Reshaping a nanobody against a bacterial HPr domain-containing protein

The site on this bacterial HPr domain-containing protein posed a problem of mixed chemistry. It was mostly helical, with valine, proline and phenylalanine lying among acids, amides and basic side chains. A binder had to cover the greasy parts without stranding the polar groups beside them, which give up water when they are buried.

The target sequence: MQQVFVKFDDVDQVRNFVNVVNTVEANFELGSGRRIVDPKSILGVFALDLARPQRLVCDSDDSSMLEKISPFLVREKVG

The starting nanobody (VHH): EVQLVESGGGVVQPGGSLRLSCVASRILTDSSLMAWYRQTPGNQRDWLATIISPRNIGYADSVKGRFTVSRDNAKNTVYLQMNSLRPEDTALYYCRDLLRDYWGQGTLVTVSS

The predicted pose of the binder on its target:
């Protein structure tokens, strides 16, 4: 199980991120606390506060997920 | 259907620099997820970097600060700028279209005195 933080600067980056996560055969959770969504659903992702970095949890240890997601990664607690 | 052709490999001394190019046979767009890998004999291909836009690039820790990826969509080309090269950077370097899972044929980089 892997945990990373992601951030999106615009709608196109959200769309690209959703497309990328849909190519990964794993279960994901995006968000924290009372707002956790399935990042394979673009509508789900837009329900989050996208001005802030969001926690992404993946149930796979496969490095291929990190290779694909790396352009969206940020450090925890940006700012 | 997508062909990727790497070029720019060669022999360079330690501490040197080299720029690799990857030309795609189809138009690259801002939604094209492109990556660089390298492979030494008897080992799996190692991921180096992934780019989707000029401002969204991820690097493996082993190459951060030494390698830089860029792209020029008008030329259907992705670049890998390699600086401060070391003998352990000697490998066959590949570009890959991550979403279509398409690989180039590779270009050889040799770092030796």
């Amino acid at each position: 199980m892997q945990q990373v933080f992601v951030k999106f600067d615009d709608v196109d980056q959200v769309r690209n991120f959703v497309n990328v996560v849909n190519t990964v055969e794993a279960n994901f959770e995006l968000g924290s606390g009372r707002r956790i969504v399935d990042p394979k659903s673009i509508l789900g992702v837009f329900a989050l506060d996208l001005a802030r970095p969001q926690r992404l949890v993946c149930d796979s240890d496969d490095s291929s997920m990190l290779e694909k997601i790396s352009p969206f990664l940020v450090r925890e607690k940006v700012g | 259907e997508v062909q990727l052709v790497e070029s720019g490999g060669g022999v360079v001394q330690p501490g040197g620099s080299l720029r690799l190019s990857c030309v795609a046979s189809r138009i690259l767009t801002d939604s094209s997820l492109m990556a660089w890998y390298r492979q030494t004999p008897g080992n799996q291909r190692d991921w180096l970097a992934t780019i989707i836009s000029p401002r969204n690039i991820g690097y493996a820790d082993s190459v951060k600060g030494r390698f830089t990826v860029s792209r020029d969509n008008a030329k259907n080309t992705v670049y890998l700028q390699m600086n401060s090269l070391r003998p352990e950077d000697t490998a066959l370097y590949y570009c890959r279209d991550l979403l279509r899972d398409y690989w180039g044929q590779g270009t050889l980089v040799t770092v030796s005195s």

All structures and effects here came from computational prediction, and real binding may differ.

In the starting model, binder L33 in CDR1 rested against target V20 and K68, and binder L98 in CDR3 also met K68. In CDR2, binder T50, I52 and N56 gathered around target P71. The framework contributed Y37, hydrogen bonded to target E67, and W47, which lay against target E67 and S70. A script chose the substitutions, and each design was built on and compared with the best one so far, called the baseline. Substituted positions always belong to the binder.

The first design was S31M/N56E. S31 in CDR1 only grazed target N16, while N56 hydrogen bonded to target Q13 and the backbone of P71. The predicted effect was strongly negative, and the nanobody could no longer be placed with confidence. A glutamate near target D9 and a backbone carbonyl may have been repelled, but the methionine could also have contributed.

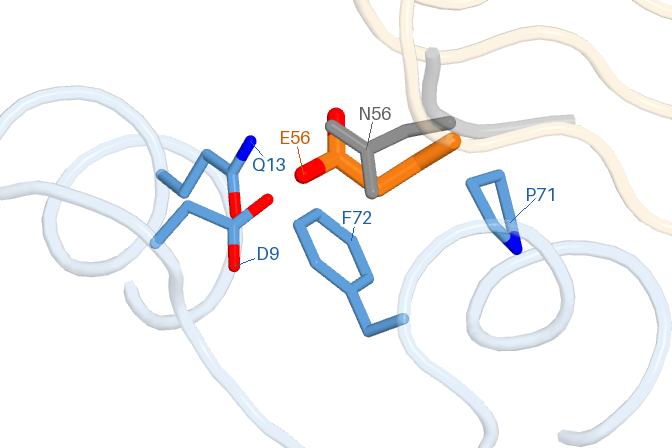
N56E overlaid on the earlier pose near target D9, Q13, P71 and F72, with the old side chain gray, the new one orange and target residues blue. Each close-up shows one of several predicted models, with close polar atoms joined by dashes; the text follows the consensus of the predictions, so the two can differ.

S31R/L98M changed the same serine along with the CDR3 leucine that touched target K68. The modelled interaction got stronger, and this became the baseline. M98 reached target E67 as well as K68, while R31 just brushed target R15, N16 and N19. Binder K64 also came near the like-charged target R75. Flexible methionine may have fitted better along the carbon stems of the two charged side chains, though neither substitution was tested alone.

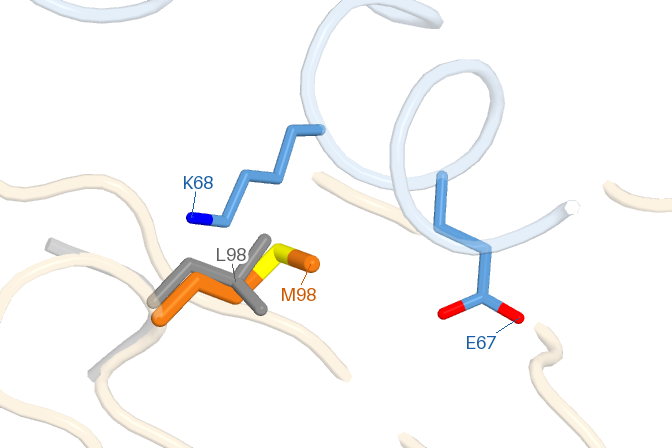
L98M beside target E67 and K68.

R55Y/N56H altered neighbours in CDR2. R55 had no consistent partner, and N56 still held its hydrogen bonds to target Q13 and P71. The pair was predicted to be very harmful. No reliable complex emerged, so the contacts could not show which of the new rings was responsible.

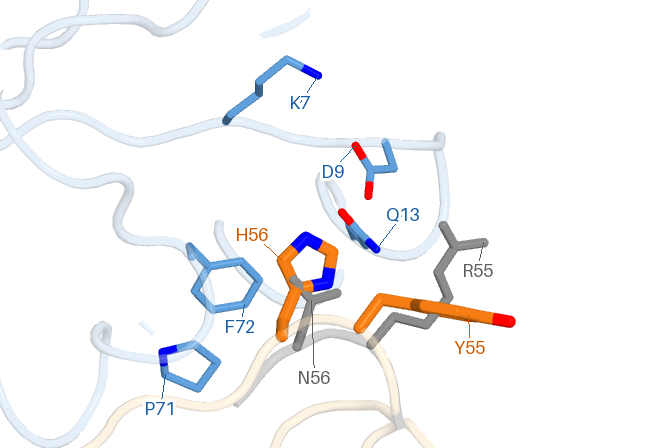
R55Y/N56H overlaid on the earlier pose, with target K7, D9, Q13, P71 and F72.

N56F came next, exchanging that hydrogen-bonding amide for a nonpolar ring. The predicted effect was positive, and the substitution was kept. F56 lay against target F8, D9, Q13, P71 and F72, and binder R55 gained a salt bridge to target D9. The broader contact and the new charge pair apparently outweighed the lost hydrogen bonds.

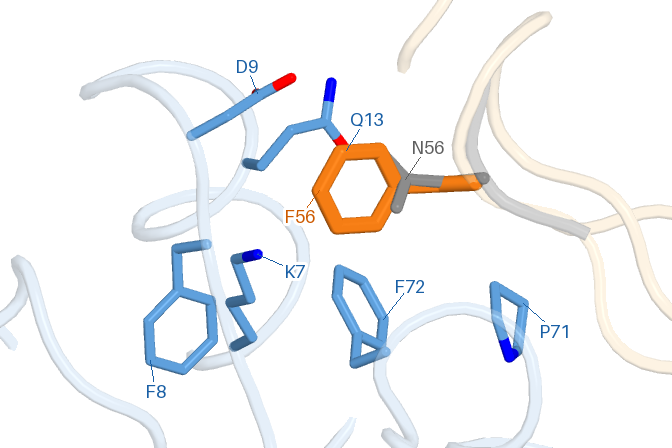
N56F among target F8, D9, Q13, P71 and F72.

D30N removed the charge from a CDR1 residue whose backbone hydrogen bonded to target N16. The modelled interaction got much weaker, with no trustworthy binding arrangement. The contacts did not explain this, since asparagine has the same backbone to offer.

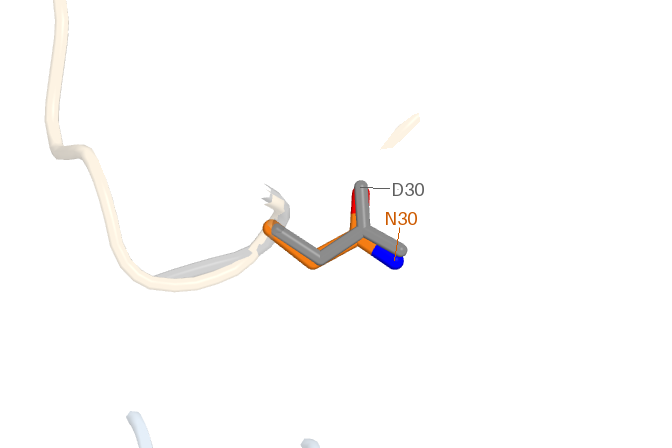
D30N overlaid on the earlier pose, with no target residue near enough to draw.

In S53A, a CDR2 serine that skimmed target Q13 lost its hydroxyl. This was predicted to be harmless but brought no gain, so the baseline kept serine. Alanine made the same faint contact, suggesting that the hydroxyl mattered little.

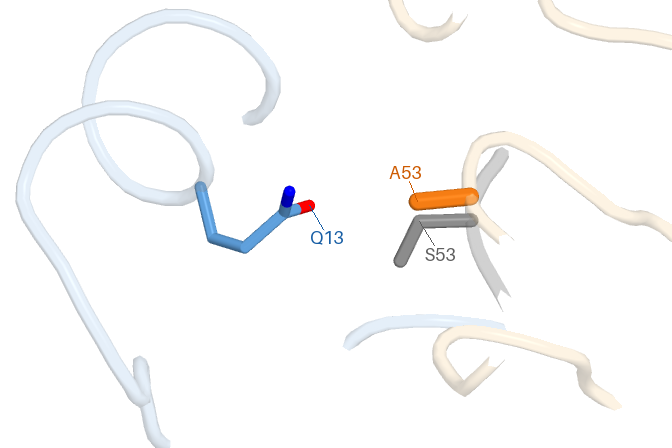
S53A next to target Q13.

R31K/I51V combined two conservative substitutions. In this baseline R31 leaned on target R15 despite their shared charge, and I51 in CDR2 hardly reached target P71. The predicted effect was negative. K31 had only a glancing contact with target N16, while V51 stayed at the fringe of P71. Arginines can stack their flat ends in a way lysine cannot, which might account for the loss, but the smaller valine could equally have loosened CDR2.

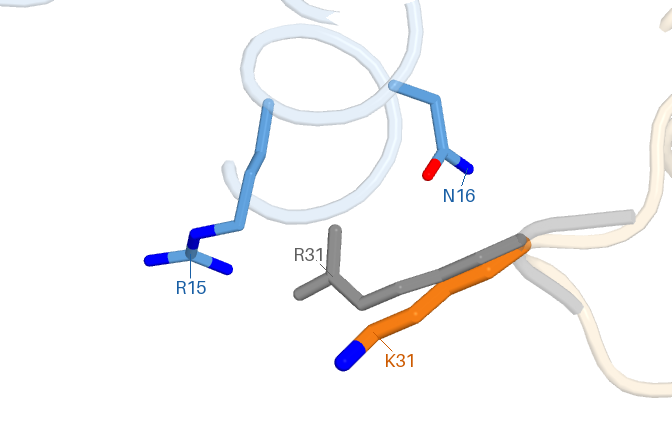
R31K near target R15 and N16.

R55Y was then made alone, replacing the arginine that now formed a salt bridge with target D9. It was predicted to be highly harmful, and the model found no convincing placement. Losing the charge pair may have played a part. However, tyrosine had also appeared in a poor design before that bridge existed, so the ring itself may have suited this loop badly.

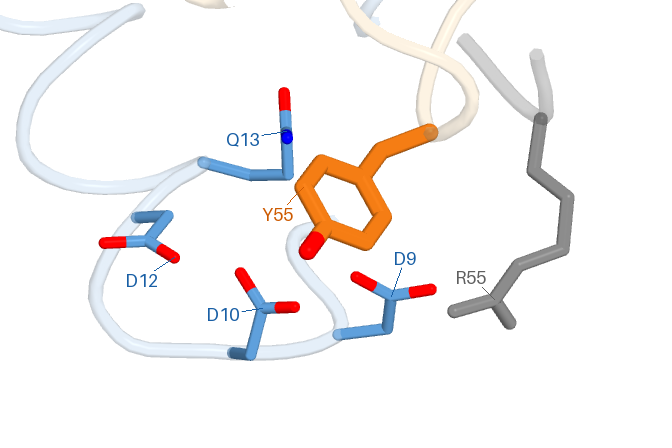
R55Y overlaid on the earlier pose, with target D9, D10, D12 and Q13.

L33I swapped the leucine lying on target V20 and K68 for its isomer. The modelled interaction became far weaker, leaving the complex uncertain. With size and greasiness essentially unchanged, shape was the likely cause: isoleucine branches closer to the backbone and may not have filled the same space.

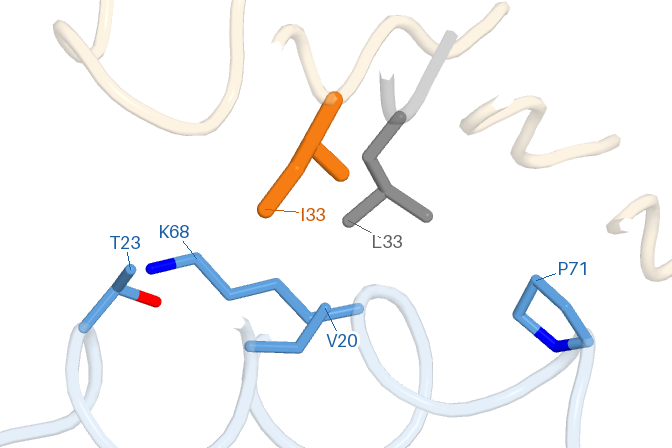
L33I with target V20, T23, K68 and P71.

D30N/S32D/F56H involved both CDR1 and CDR2. D30 had its backbone hydrogen bond to target N16, S32 had no lasting contact, and F56 covered target F8, D9, Q13, P71 and F72. The combination was predicted to be helpful, and all three substitutions entered the baseline.

H56 hydrogen bonded to target D9 and sat against D9 and Q13, while binder R55 lost its salt bridge. N30 kept the backbone bond, and D32 found no steady partner. Histidine plausibly suited this polar edge by offering both a ring and a hydrogen bond. Since D30N alone had fared so badly, its companions evidently compensated, perhaps because D32 restored a negative charge to CDR1. No single substitution could be credited with the gain.

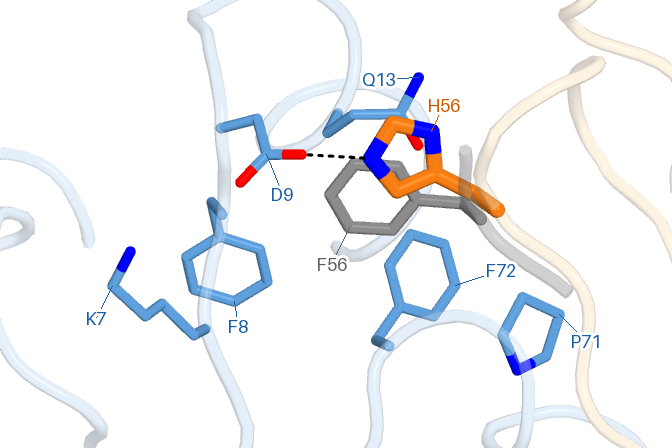
F56H among target F8, D9, Q13, P71 and F72.

H56N/M98D put asparagine back in place of the histidine bonded to target D9, and introduced an acid where methionine lay along target E67 and K68. The predicted effect was severely negative, with no dependable structure for the complex. Asparagine had been workable earlier, so suspicion fell more on D98, which would bring a negative charge close to target E67.

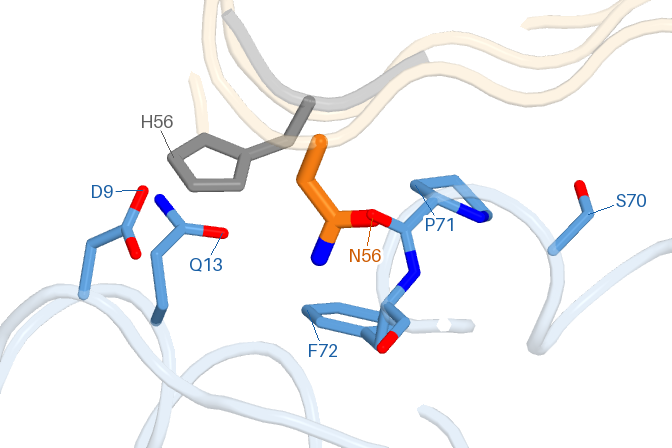
H56N overlaid on the earlier pose, with target D9, Q13, S70, P71 and F72.

L33N/T50D made two central positions more polar. L33 covered target V20 and K68, and T50 touched target P71 while hydrogen bonding to the backbone of E67. The modelled interaction weakened greatly, and no clear binding mode remained. Asparagine would be a poor cover for valine, and charged aspartate cannot donate a hydrogen bond as threonine does. Either might have been enough.

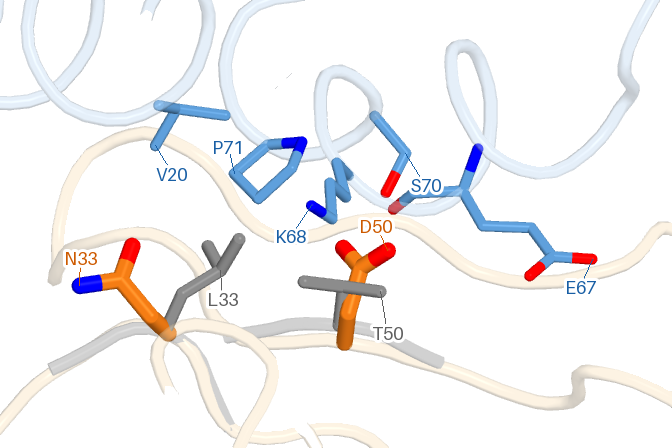
L33N/T50D overlaid on the earlier pose, with target V20, E67, K68, S70 and P71.

S53Q/G58R/R96G changed three residues with only marginal contacts: S53 with target Q13, G58 in CDR2 with target S70 and P71, and R96 in CDR3 with target E67. Together they were predicted to be very harmful, and the nanobody's position became unreliable. Larger side chains may have crowded CDR2, or glycine may have slackened the base of CDR3.

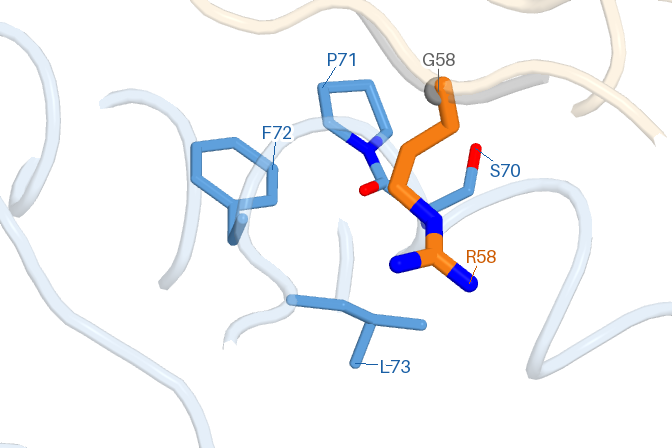
G58R overlaid on the earlier pose, with target S70, P71, F72 and L73.

R31Y replaced the arginine resting on target R15 with a neutral aromatic residue. The modelled interaction was essentially unchanged, and arginine stayed in the baseline. Y31 hydrogen bonded to target D12 and lay against D12 and R15. Removing a like-charge pair and adding a hydrogen bond thus bought nothing, possibly because either flat side chain served equally well against R15.

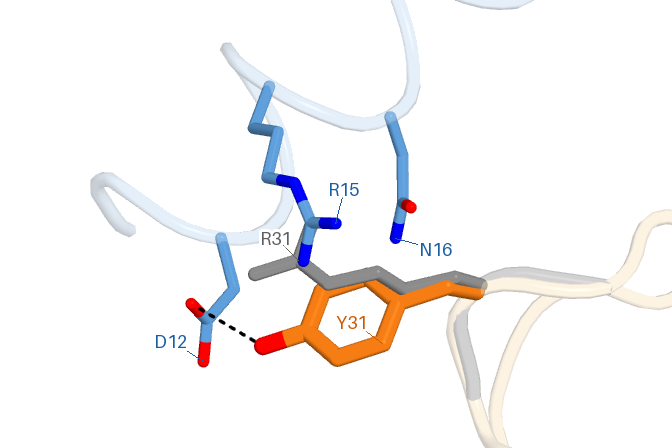
R31Y near target D12, R15 and N16.

In N30F/S53P/I57L, the outgoing N30 had a backbone bond to target N16, S53 grazed target Q13, and I57 in CDR2 brushed target S70 and P71. The predicted effect was large and negative, with no well-defined complex. Proline could have distorted CDR2, and position 30 had already proved sensitive, but the three effects could not be separated.

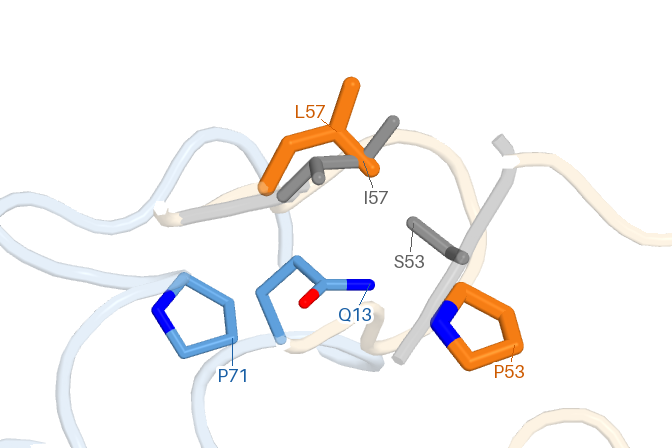
S53P/I57L overlaid on the earlier pose, with target Q13 and P71.

I52K/G58D added two charges to CDR2. I52 nestled against target N16, P71 and F72, while G58 lightly met target S70 and P71. The modelled interaction got much weaker, and the resulting geometry could not be trusted. Pressing charged groups against the nonpolar rings of proline and phenylalanine was a likely cost.

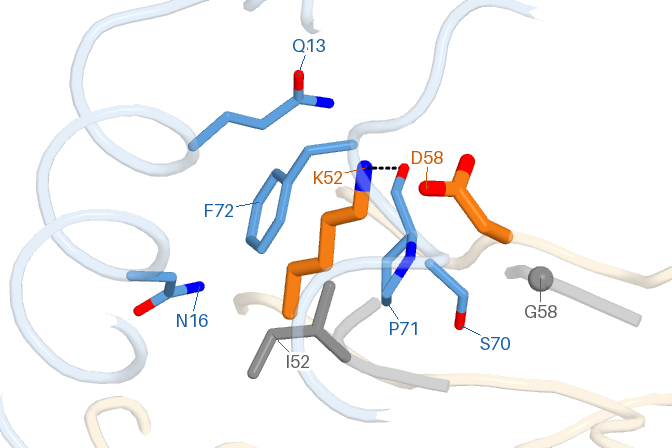
I52K/G58D with target Q13, N16, S70, P71 and F72.

G58P changed only that glycine beside target S70 and P71. It was predicted to be severely harmful, yielding no credible placement. Proline restricts the backbone and removes its amide hydrogen. Given that the designs carrying arginine or aspartate here also did badly, there may simply have been little room for a side chain.

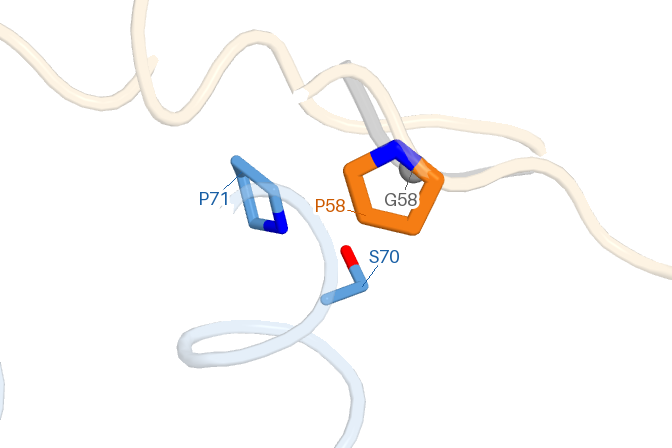
G58P overlaid on the earlier pose, with target S70 and P71.

L33I was repeated on the current baseline, where leucine still contacted target V20 and K68. Again the predicted effect was strongly negative and the complex was unresolved. The same result in two backgrounds supported the inference that this spot needed leucine's particular shape.

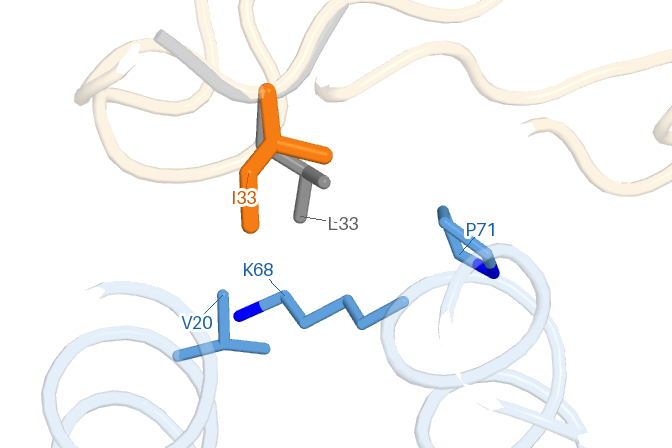
L33I overlaid on the earlier pose, with target V20, K68 and P71.

The best design overall was the baseline produced by D30N/S32D/F56H. Relative to the start it carried D30N/S31R/S32D/N56H/L98M. Its interface was modelled with confidence, and its predicted interaction was far stronger than that of the starting nanobody.

Its sequence: EVQLVESGGGVVQPGGSLRLSCVASRILTNRDLMAWYRQTPGNQRDWLATIISPRHIGYADSVKGRFTVSRDNAKNTVYLQMNSLRPEDTALYYCRDMLRDYWGQGTLVTVSS

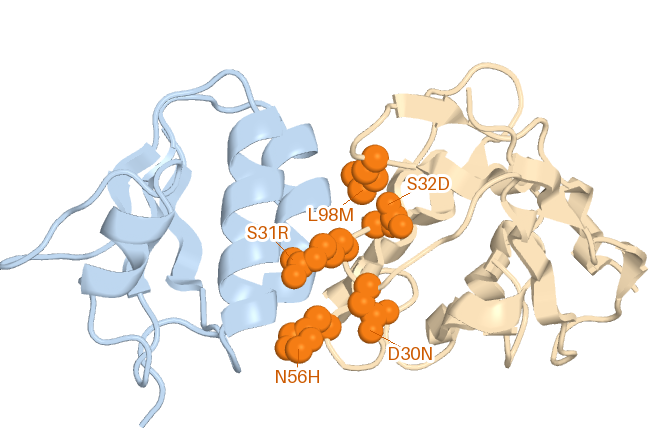
The whole final complex, with the target pale blue, the binder pale orange and the side chains that differ from the start as orange spheres.

For this target, the predictions favored an uncharged, closely fitting centre. Binder L33 and L99 covered target V20, binder T50 and I52 covered target P71, and binder Y37, W47 and M98 surrounded target E67, with Y37 and T50 supplying hydrogen bonds. Leucine at 33 had the firmest support, whereas Y37, W47 and L99 were never varied. Toward target D9 and Q13, the favored residue at binder position 56 was a ring, either phenylalanine or, together with N30 and D32, histidine. Position 31 accepted arginine or tyrosine against target R15, and position 53 accepted serine or alanine.

The predictions disfavored isoleucine at binder position 33, tyrosine at 55, proline at 58 and D30N on its own. They also argued against introducing charges at 50, 52, 56, 58 or 98, although that evidence came entirely from designs with several substitutions at once.